Side-chain requirements for a minibinder against a Xanthomonadaceae SPOR domain

A surface that places greasy side chains beside exposed backbone and charged arginines poses a double problem: a binder must cover the nonpolar part while replacing the water it strips from polar groups. The site studied here, on a SPOR domain-containing protein from Xanthomonadaceae, was of this kind. All structures and binding outcomes below were predictions, with no experimental measurement behind them.

Target sequence: MGILLQVASFASRENANRALSQLASAGIVGASVSDIVSGGRTLWRLRVAAEDHGRATELASRIAGLGFGRPQIVKD

Starting binder, 87 residues: SEKERIEIIELLEEIALKNPNRLLTLARYAKKQGKSEEIVKAFERAAKEYEGGNFVAWAEKQLKAYEKAGKSLKELLEFVKEFKKSQ

The predicted pose of the binder on its target:
Amino acid sequence: MGILLQVASFASRENANRALSQLASAGIVGASVSDIVSGGRTLWRLRVAAEDHGRATELASRIAGLGFGRPQIVKD
Amino acid sequence: SEKERIEIIELLEEIALKNPNRLLTLARYAKKQGKSEEIVKAFERAAKEYEGGNFVAWAEKQLKAYEKAGKSLKELLEFVKEFKKSQ
Repeated sequence: MGILLQVASFASRENANRALSQLASAGIVGASVSDIVSGGRTLWRLRVAAEDHGRATELASRIAGLGFGRPQIVKD
Repeated sequence: SEKERIEIIELLEEIALKNPNRLLTLARYAKKQGKSEEIVKAFERAAKEYEGGNFVAWAEKQLKAYEKAGKSLKELLEFVKEFKKSQ
């Protein structure tokens, strides 16, 4: 059981991976990059898992502090 | 074209990734280089949209409108590339 936060979607896989590395450097683990086809093109989604809403709220604030904007809670 | 729109978005993502304020720097650069106020304001808003998490969808819409207005995406792409080189 857990909450999935979407940090950002990128048009470039390279940029998504750079963002993932930035999260890791800030001590944010459990991030992943996955693709999805949307509107006939591939987008690269950067997501982070949190155990519960309290952890998700804290994590969202930390990620926003790095300049990514506030992550959204998503369902797959 | 779609390829040009995607490439511009990718470059803007790269610029913002280090610090969204770099898109504001791009806006100031555009003003110094004599670009229209509309272009300057678009770059300023891109910084806000990046922080709001809506950047790709917003940017796609703006670039489609820019292209529909008969403006050159190729010239815009080269401009963004030149800014990136100057950094």

In the starting model, the binder's first helix lay across target Phe10, Ala11 and Asn15, between target Arg18 and Arg41, while its fourth helix reached target Phe10 and Leu43. Each mutant was made from, and compared with, the best design up to that point, called the working design. Residues belong to the binder unless marked as the target's.

(1) The first mutant had tryptophan in place of Tyr50, a third-helix residue that only grazed target Phe10, Gly67 and Phe68. One would expect this mutant to bind more tightly than the starting binder, and it became the working design. Trp50 rested against target Phe10 and hydrogen-bonded to the backbone of target Gly67, while Glu13 and Leu17 added contacts with target Asn15 and Gln22, respectively. The larger indole probably spanned a gap that tyrosine had left open.

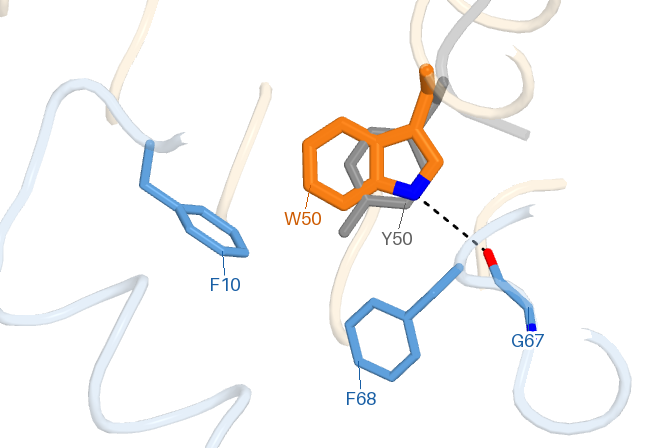
Tryptophan in place of Tyr50 near target Phe10, Gly67 and Phe68, with the old side chain gray, the new one orange and target residues blue. Each close-up shows one of several predicted models, with close polar atoms joined by dashes; the discussion ignores those that don't recur across predictions.

(2) Threonine in place of Ile6, in the first helix, was combined with lysine in place of Arg28, in the second. Neither old residue held a steady target contact in the working design. Predicted binding was better, and both mutations were kept. Thr6 hydrogen-bonded to target Arg41, whereas Lys28 made no contact. A hydroxyl plausibly suited the guanidinium group better than a hydrocarbon did, although the two mutations were not separated.

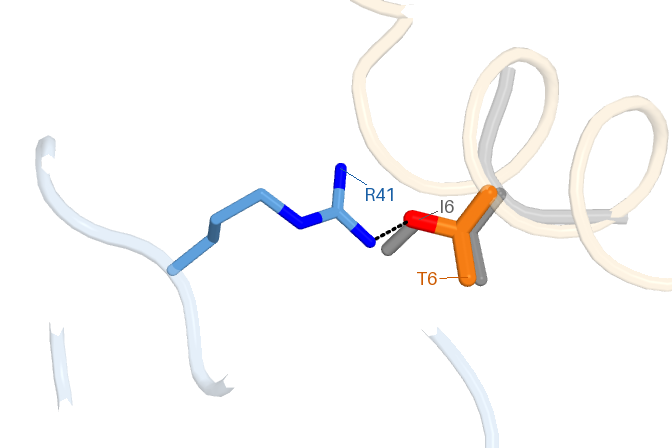
Threonine in place of Ile6, with target Arg41.

(3) Glutamine was put in place of Trp50, which leaned on target Phe10, and leucine in place of Gly52, which brushed target Gln72. The pair appeared to impair modelled binding and was set aside. Neither new residue engaged the target steadily. Loss of the aromatic contact was the likeliest cause, though the leucine may have contributed.

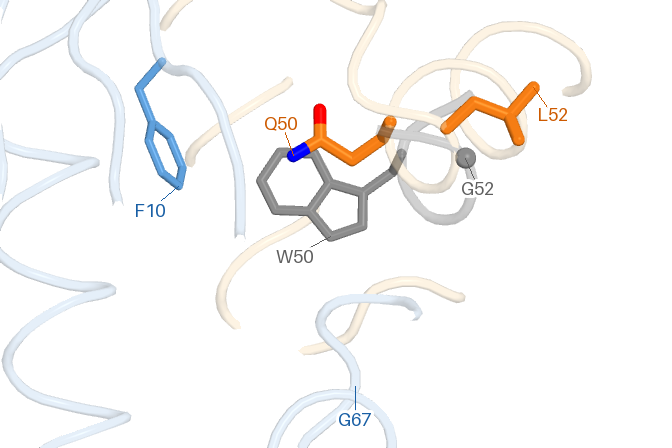
Glutamine in place of Trp50 and leucine in place of Gly52, with target Phe10 and Gly67.

(4) This mutant carried isoleucine in place of Arg5, which had no steady partner, and arginine in place of Glu51, which skimmed target Gly69 and Arg70. The result was a predicted gain in affinity, and both were carried forward. Ile5 only grazed target Arg41, and Arg51 lightly touched the target loop from Phe68 to Arg70. Elsewhere, Glu2 formed a salt bridge with target Arg41, Glu60 settled against the same arginine, and Glu10 met target Ala11. Removing a positive charge near target Arg41 may have helped, but neither mutation could be credited alone.

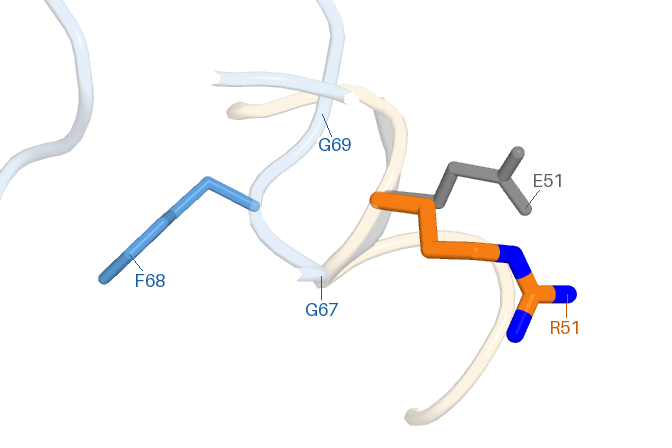
Arginine in place of Glu51, with target Gly67, Phe68 and Gly69.

(5) Phenylalanine in place of Trp50, the partner of target Phe10, came with lysine in place of Gln62, a fourth-helix residue without steady contact. One would expect weaker binding from this mutant than from the working design, which was retained. Phe50 still lay against target Phe10, Lys62 stayed clear, and Val56 gained a contact with target Ala11. The contacts did not explain the decline, though a smaller ring may have covered the site less fully.

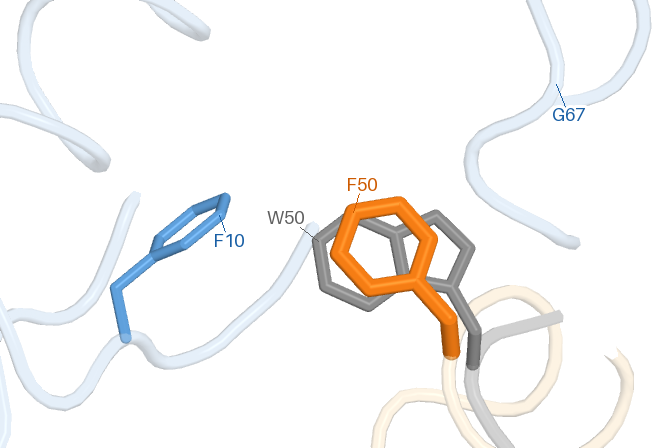
Phenylalanine in place of Trp50, with target Phe10 and Gly67.

(6) Methionine was introduced in place of Trp50, removing the indole from target Phe10, and alanine in place of Lys85, a non-contacting residue of the fifth helix. Binding was computed to be worse, and the mutant was dropped. Met50 merely brushed target Phe68, and Ala85 touched nothing on the target. Val56 gained target Ala11, but Ile9 and Glu10 lost it, and the salt bridge from Glu14 to target Arg18 disappeared. A flexible thioether seemed a poor substitute for a broad ring.

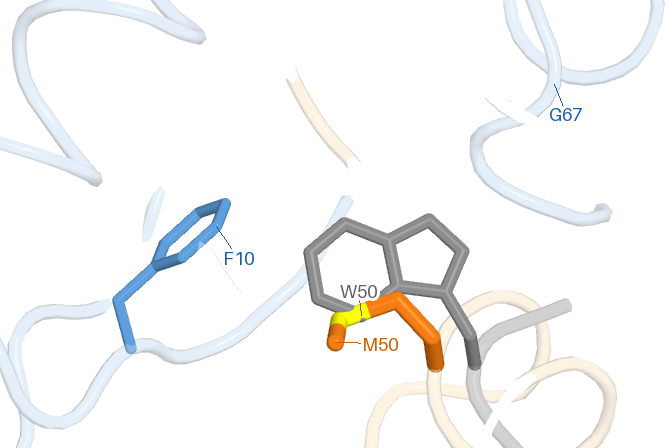
Methionine in place of Trp50, with target Phe10 and Gly67.

(7) Three mutations came together: valine in place of Ala46, glycine in place of Ala47 and phenylalanine in place of Val56. The third-helix alanines had no steady contacts, while Val56 sat against target Phe10 and Leu43. The set appeared to impair predicted binding severely and was rejected. Phe56 met target Ala11, Arg41 and Leu43 but not Phe10. Trp50 gained target Phe68, and Ile9 lost target Ala11. The ring may have been too bulky, or the valine and glycine, both poorer helix formers than alanine, may have unsettled the third helix.

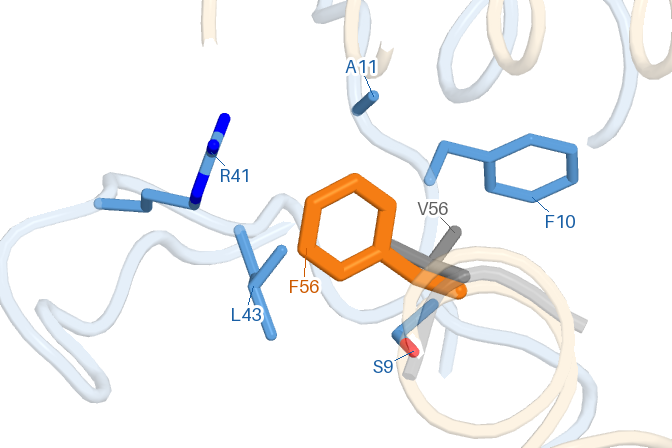
Phenylalanine in place of Val56, with target Ser9, Phe10, Ala11, Arg41 and Leu43.

(8) The next mutant had aspartate in place of Glu2, glutamine in place of Leu17 and serine in place of Pro20. Glu2 had paired with target Arg41, and Pro20 had rested on target Gly67. Leu17 had nestled among target Phe10, Asn15, Ala19 and Phe68, with a backbone-mediated hydrogen bond to target Gln22. A large loss of affinity was predicted, and the working design stood. No reliable bound arrangement emerged. Making the well-surrounded leucine polar was a plausible cause, but all three mutations altered contacting residues.

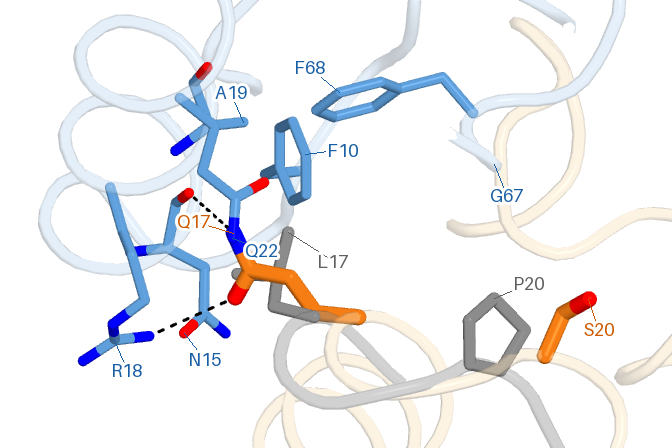
Glutamine in place of Leu17 and serine in place of Pro20, with target Phe10, Asn15, Arg18, Ala19, Gln22, Gly67 and Phe68.

(9) Glutamate in place of Thr6, phenylalanine in place of Glu13 and tyrosine in place of Trp50 were tested jointly. Thr6 had hydrogen-bonded to target Arg41, and Trp50 had covered target Phe10. Glu13 had lain against target Phe10, Ala11 and Asn15, hydrogen-bonding to the Ala11 backbone and to Asn15. One would expect far weaker binding from this mutant, which was discarded. It could not be placed confidently on the target. Phenylalanine cannot supply the glutamate's hydrogen bonds, and the return to tyrosine probably added to the cost.

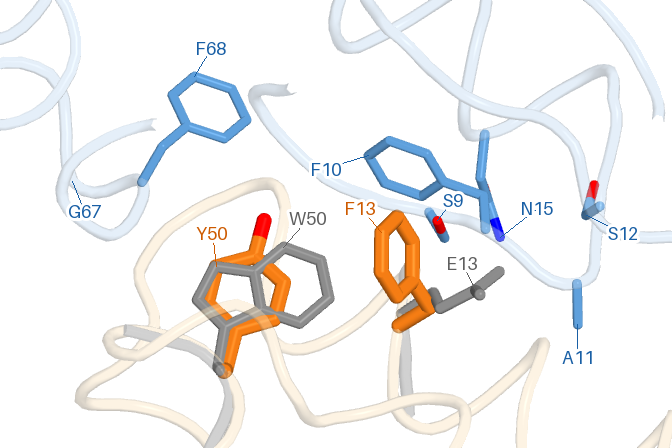
Phenylalanine in place of Glu13 and tyrosine in place of Trp50, laid onto the earlier design's pose, with target Ser9 to Ser12, Asn15, Gly67 and Phe68.

(10) Lysine in place of Arg22, serine in place of Glu38 and leucine in place of Phe79 altered the second, third and fifth helices, at positions without steady target contact. Predicted binding was better, and the mutant became the working design. The new residues also stayed off the target. Val56 gained target Ala11, while Glu10 lost it and Glu60 lost its close packing with target Arg41. These shifts offered no clear explanation, and the benefit may have arisen within the binder's own fold.

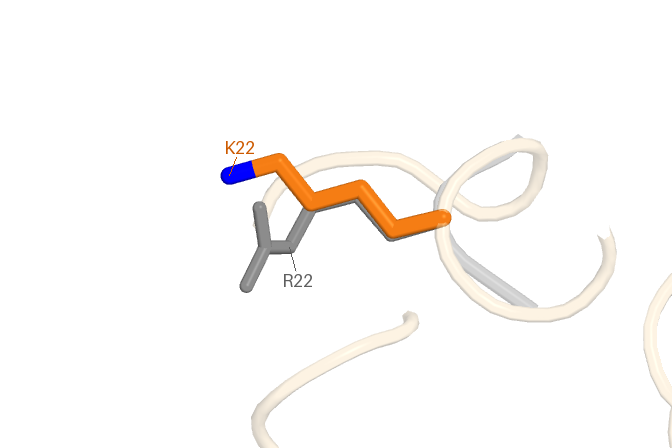
Lysine in place of Arg22, with no target residue close enough to be drawn.

(11) A single mutation put aspartate in place of Glu60, which formed a salt bridge from the fourth helix to target Arg41. It appeared to impair computed binding and was not kept. Asp60 preserved the bridge, but Val56 lost target Ala11. With one methylene fewer, the side chain perhaps reached the arginine only at some cost to neighboring packing.

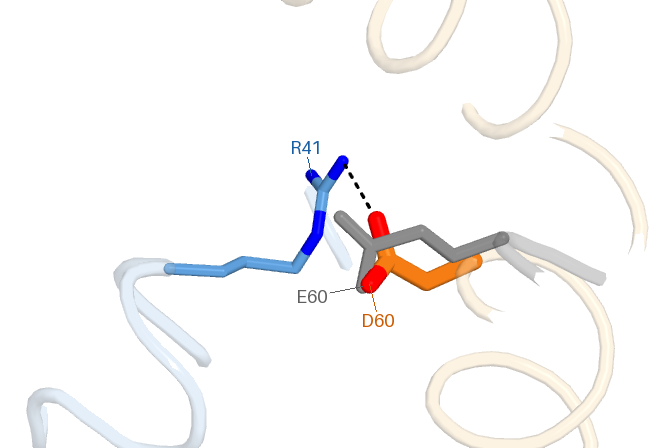
Aspartate in place of Glu60, with target Arg41.

(12) Serine was put in place of Ile9, which abutted target Ala11, and lysine in place of Glu60, the partner of target Arg41. Predicted affinity fell sharply, leaving the working design unchanged. The model gave no trustworthy complex. Lysine presumably turned an attraction into a repulsion while serine gave up nonpolar contact, but their shares were unresolved.

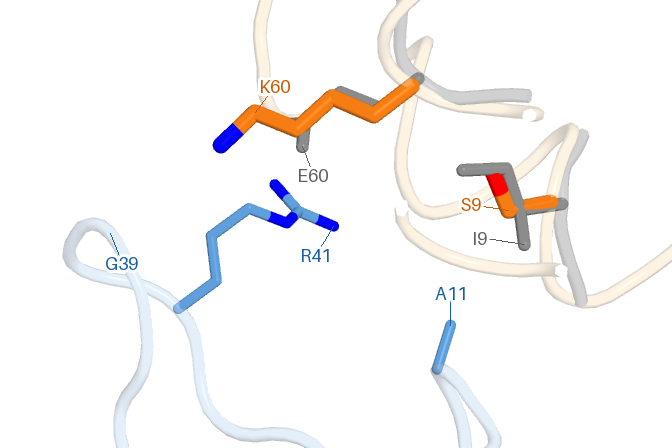
Lysine in place of Glu60 and serine in place of Ile9, with target Ala11, Gly39 and Arg41.

(13) Glutamate in place of Thr6, hydrogen-bonded to target Arg41, was paired with tyrosine in place of Glu14, salt-bridged to target Arg18. One would expect this mutant to bind more weakly, and it was set aside. Glu6 only skimmed target Ala11 and Arg41, Tyr14 lay against target Arg18, and Glu60 regained close packing with target Arg41. Two polar interactions had been traded for packing that apparently did not compensate.

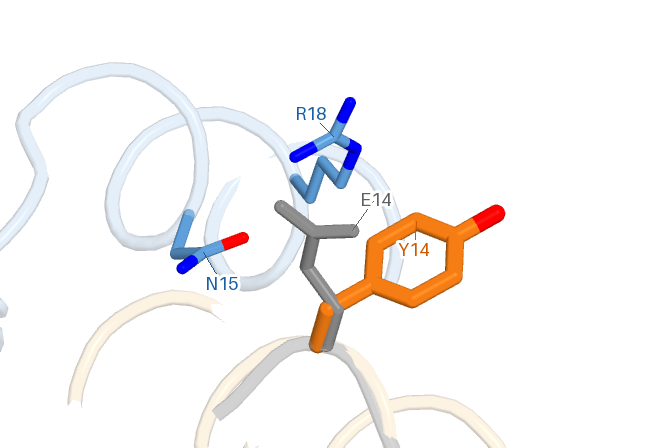
Tyrosine in place of Glu14, with target Asn15 and Arg18.

(14) Methionine in place of Trp50, the residue covering target Phe10, was next examined alone. Binding was modelled as worse than that of the working design, so tryptophan stayed. As in mutant 6, Met50 only grazed target Phe68, and Glu14 lost its bridge to target Arg18. The methionine thus sufficed to produce these changes, suggesting that the indole also helped to position the first helix.

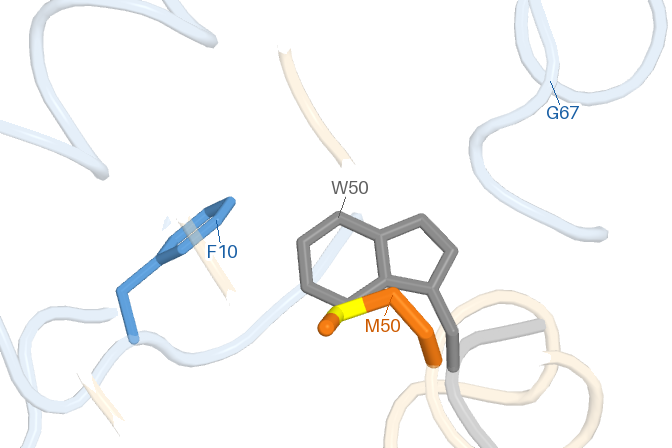
Methionine in place of Trp50, with target Phe10 and Gly67.

(15) This mutant had phenylalanine in place of Glu13, which hydrogen-bonded to target Ala11 and Asn15, and lysine in place of Glu14, which paired with target Arg18. Together they appeared to impair predicted binding greatly, and neither was kept. No dependable binding geometry was found. The likely reasons were lost hydrogen bonds and a positive charge facing the arginine.

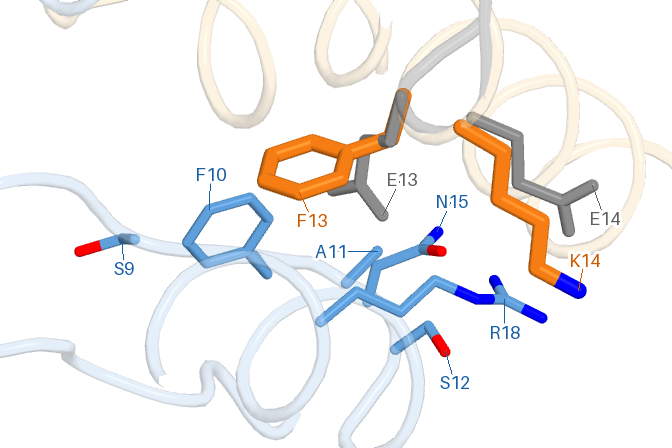
Phenylalanine in place of Glu13 and lysine in place of Glu14, laid onto the earlier design's pose, with target Ser9 to Ser12, Asn15 and Arg18.

(16) Isoleucine in place of Glu4 and alanine in place of Lys85 changed opposite ends of the chain, where neither residue engaged the target steadily. A gain in affinity was predicted, and both entered the working design. The new residues made no steady contact either, so the interface did not account for the result. The same alanine had been present in mutant 6, which further pointed to methionine as the liability there.

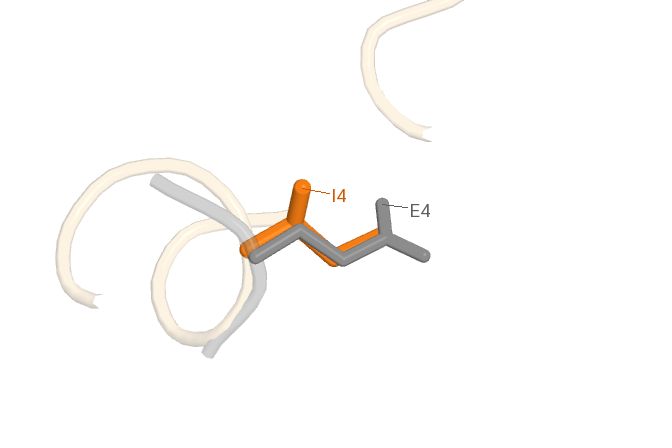
Isoleucine in place of Glu4, with no target residue close enough to be drawn.

(17) Threonine in place of Glu13 was combined with phenylalanine in place of Trp50. The glutamate had hydrogen-bonded to target Ala11 and Asn15, and the tryptophan now rested on both target Phe10 and Phe68. One would expect much weaker binding from this mutant, which was rejected. Thr13 touched target Phe10 and Asn15 but made neither hydrogen bond, and Phe50 only brushed target Gly67 and Phe68. Arg51 lost target Gly69 and Val56 lost target Ala11, although Glu60 gained packing with target Arg41. Both replacements were probably too small to reach the original partners fully.

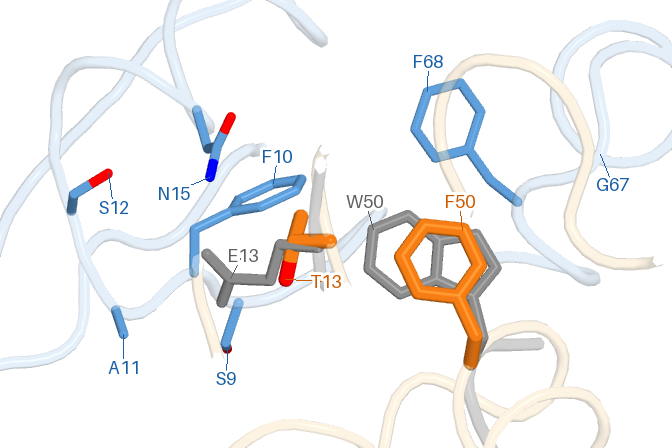
Threonine in place of Glu13 and phenylalanine in place of Trp50, with target Ser9 to Ser12, Asn15, Gly67 and Phe68.

(18) Two charges were reversed, with lysine in place of Glu13, the hydrogen-bond partner of target Ala11 and Asn15, and glutamate in place of Arg51, which lay against target Gly69. Predicted binding was far worse, and the working design was retained. No credible complex was obtained. Earlier designs had docked with Glu51, so suspicion fell mainly on the lysine, whose ammonium group cannot accept hydrogen bonds as a carboxylate does.

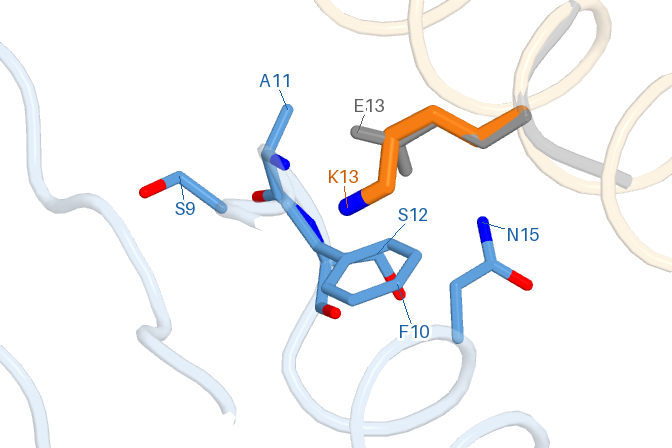
Lysine in place of Glu13, laid onto the earlier design's pose, with target Ser9 to Ser12 and Asn15.

The best design overall was mutant 16, which accumulated the mutations of mutants 1, 2, 4, 10 and 16. It was predicted to bind far better than the starting binder, with a confidently modelled interface.

Final sequence: SEKIITEIIELLEEIALKNPNKLLTLAKYAKKQGKSESIVKAFERAAKEWRGGNFVAWAEKQLKAYEKAGKSLKELLELVKEFKASQ

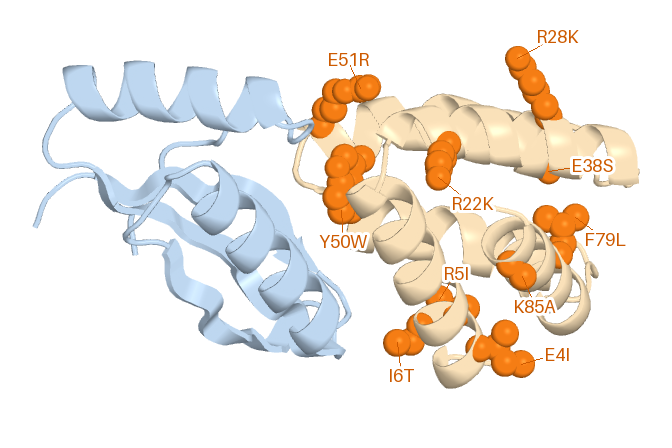
The whole final complex, with the target pale blue, the binder pale orange and side chains that differ from the start as orange spheres.

The predictions favored a nonpolar cluster around target Phe10, with tryptophan at binder position 50, leucine at 17 and a compact valine at 56, and with Ile9 covering target Ala11. Tryptophan had the clearest support, since it outperformed both tyrosine and methionine in single exchanges. Beside this cluster, they favored glutamate at 13, hydrogen-bonded to the target's Ala11 backbone and Asn15. Every mutant lacking it fared far worse, although each carried other mutations too.

At the rim, the predictions favored Glu14 opposite target Arg18, Glu60 and the hydroxyl of Thr6 opposite target Arg41, and, less certainly, Arg51 against target Gly69. They disfavored smaller side chains at 50 and shortening the acid at 60. On the evidence of combined mutations, they also disfavored lysines facing the target's arginines, polar residues at 9 and 17, added bulk at 56 and any replacement tried for Glu13.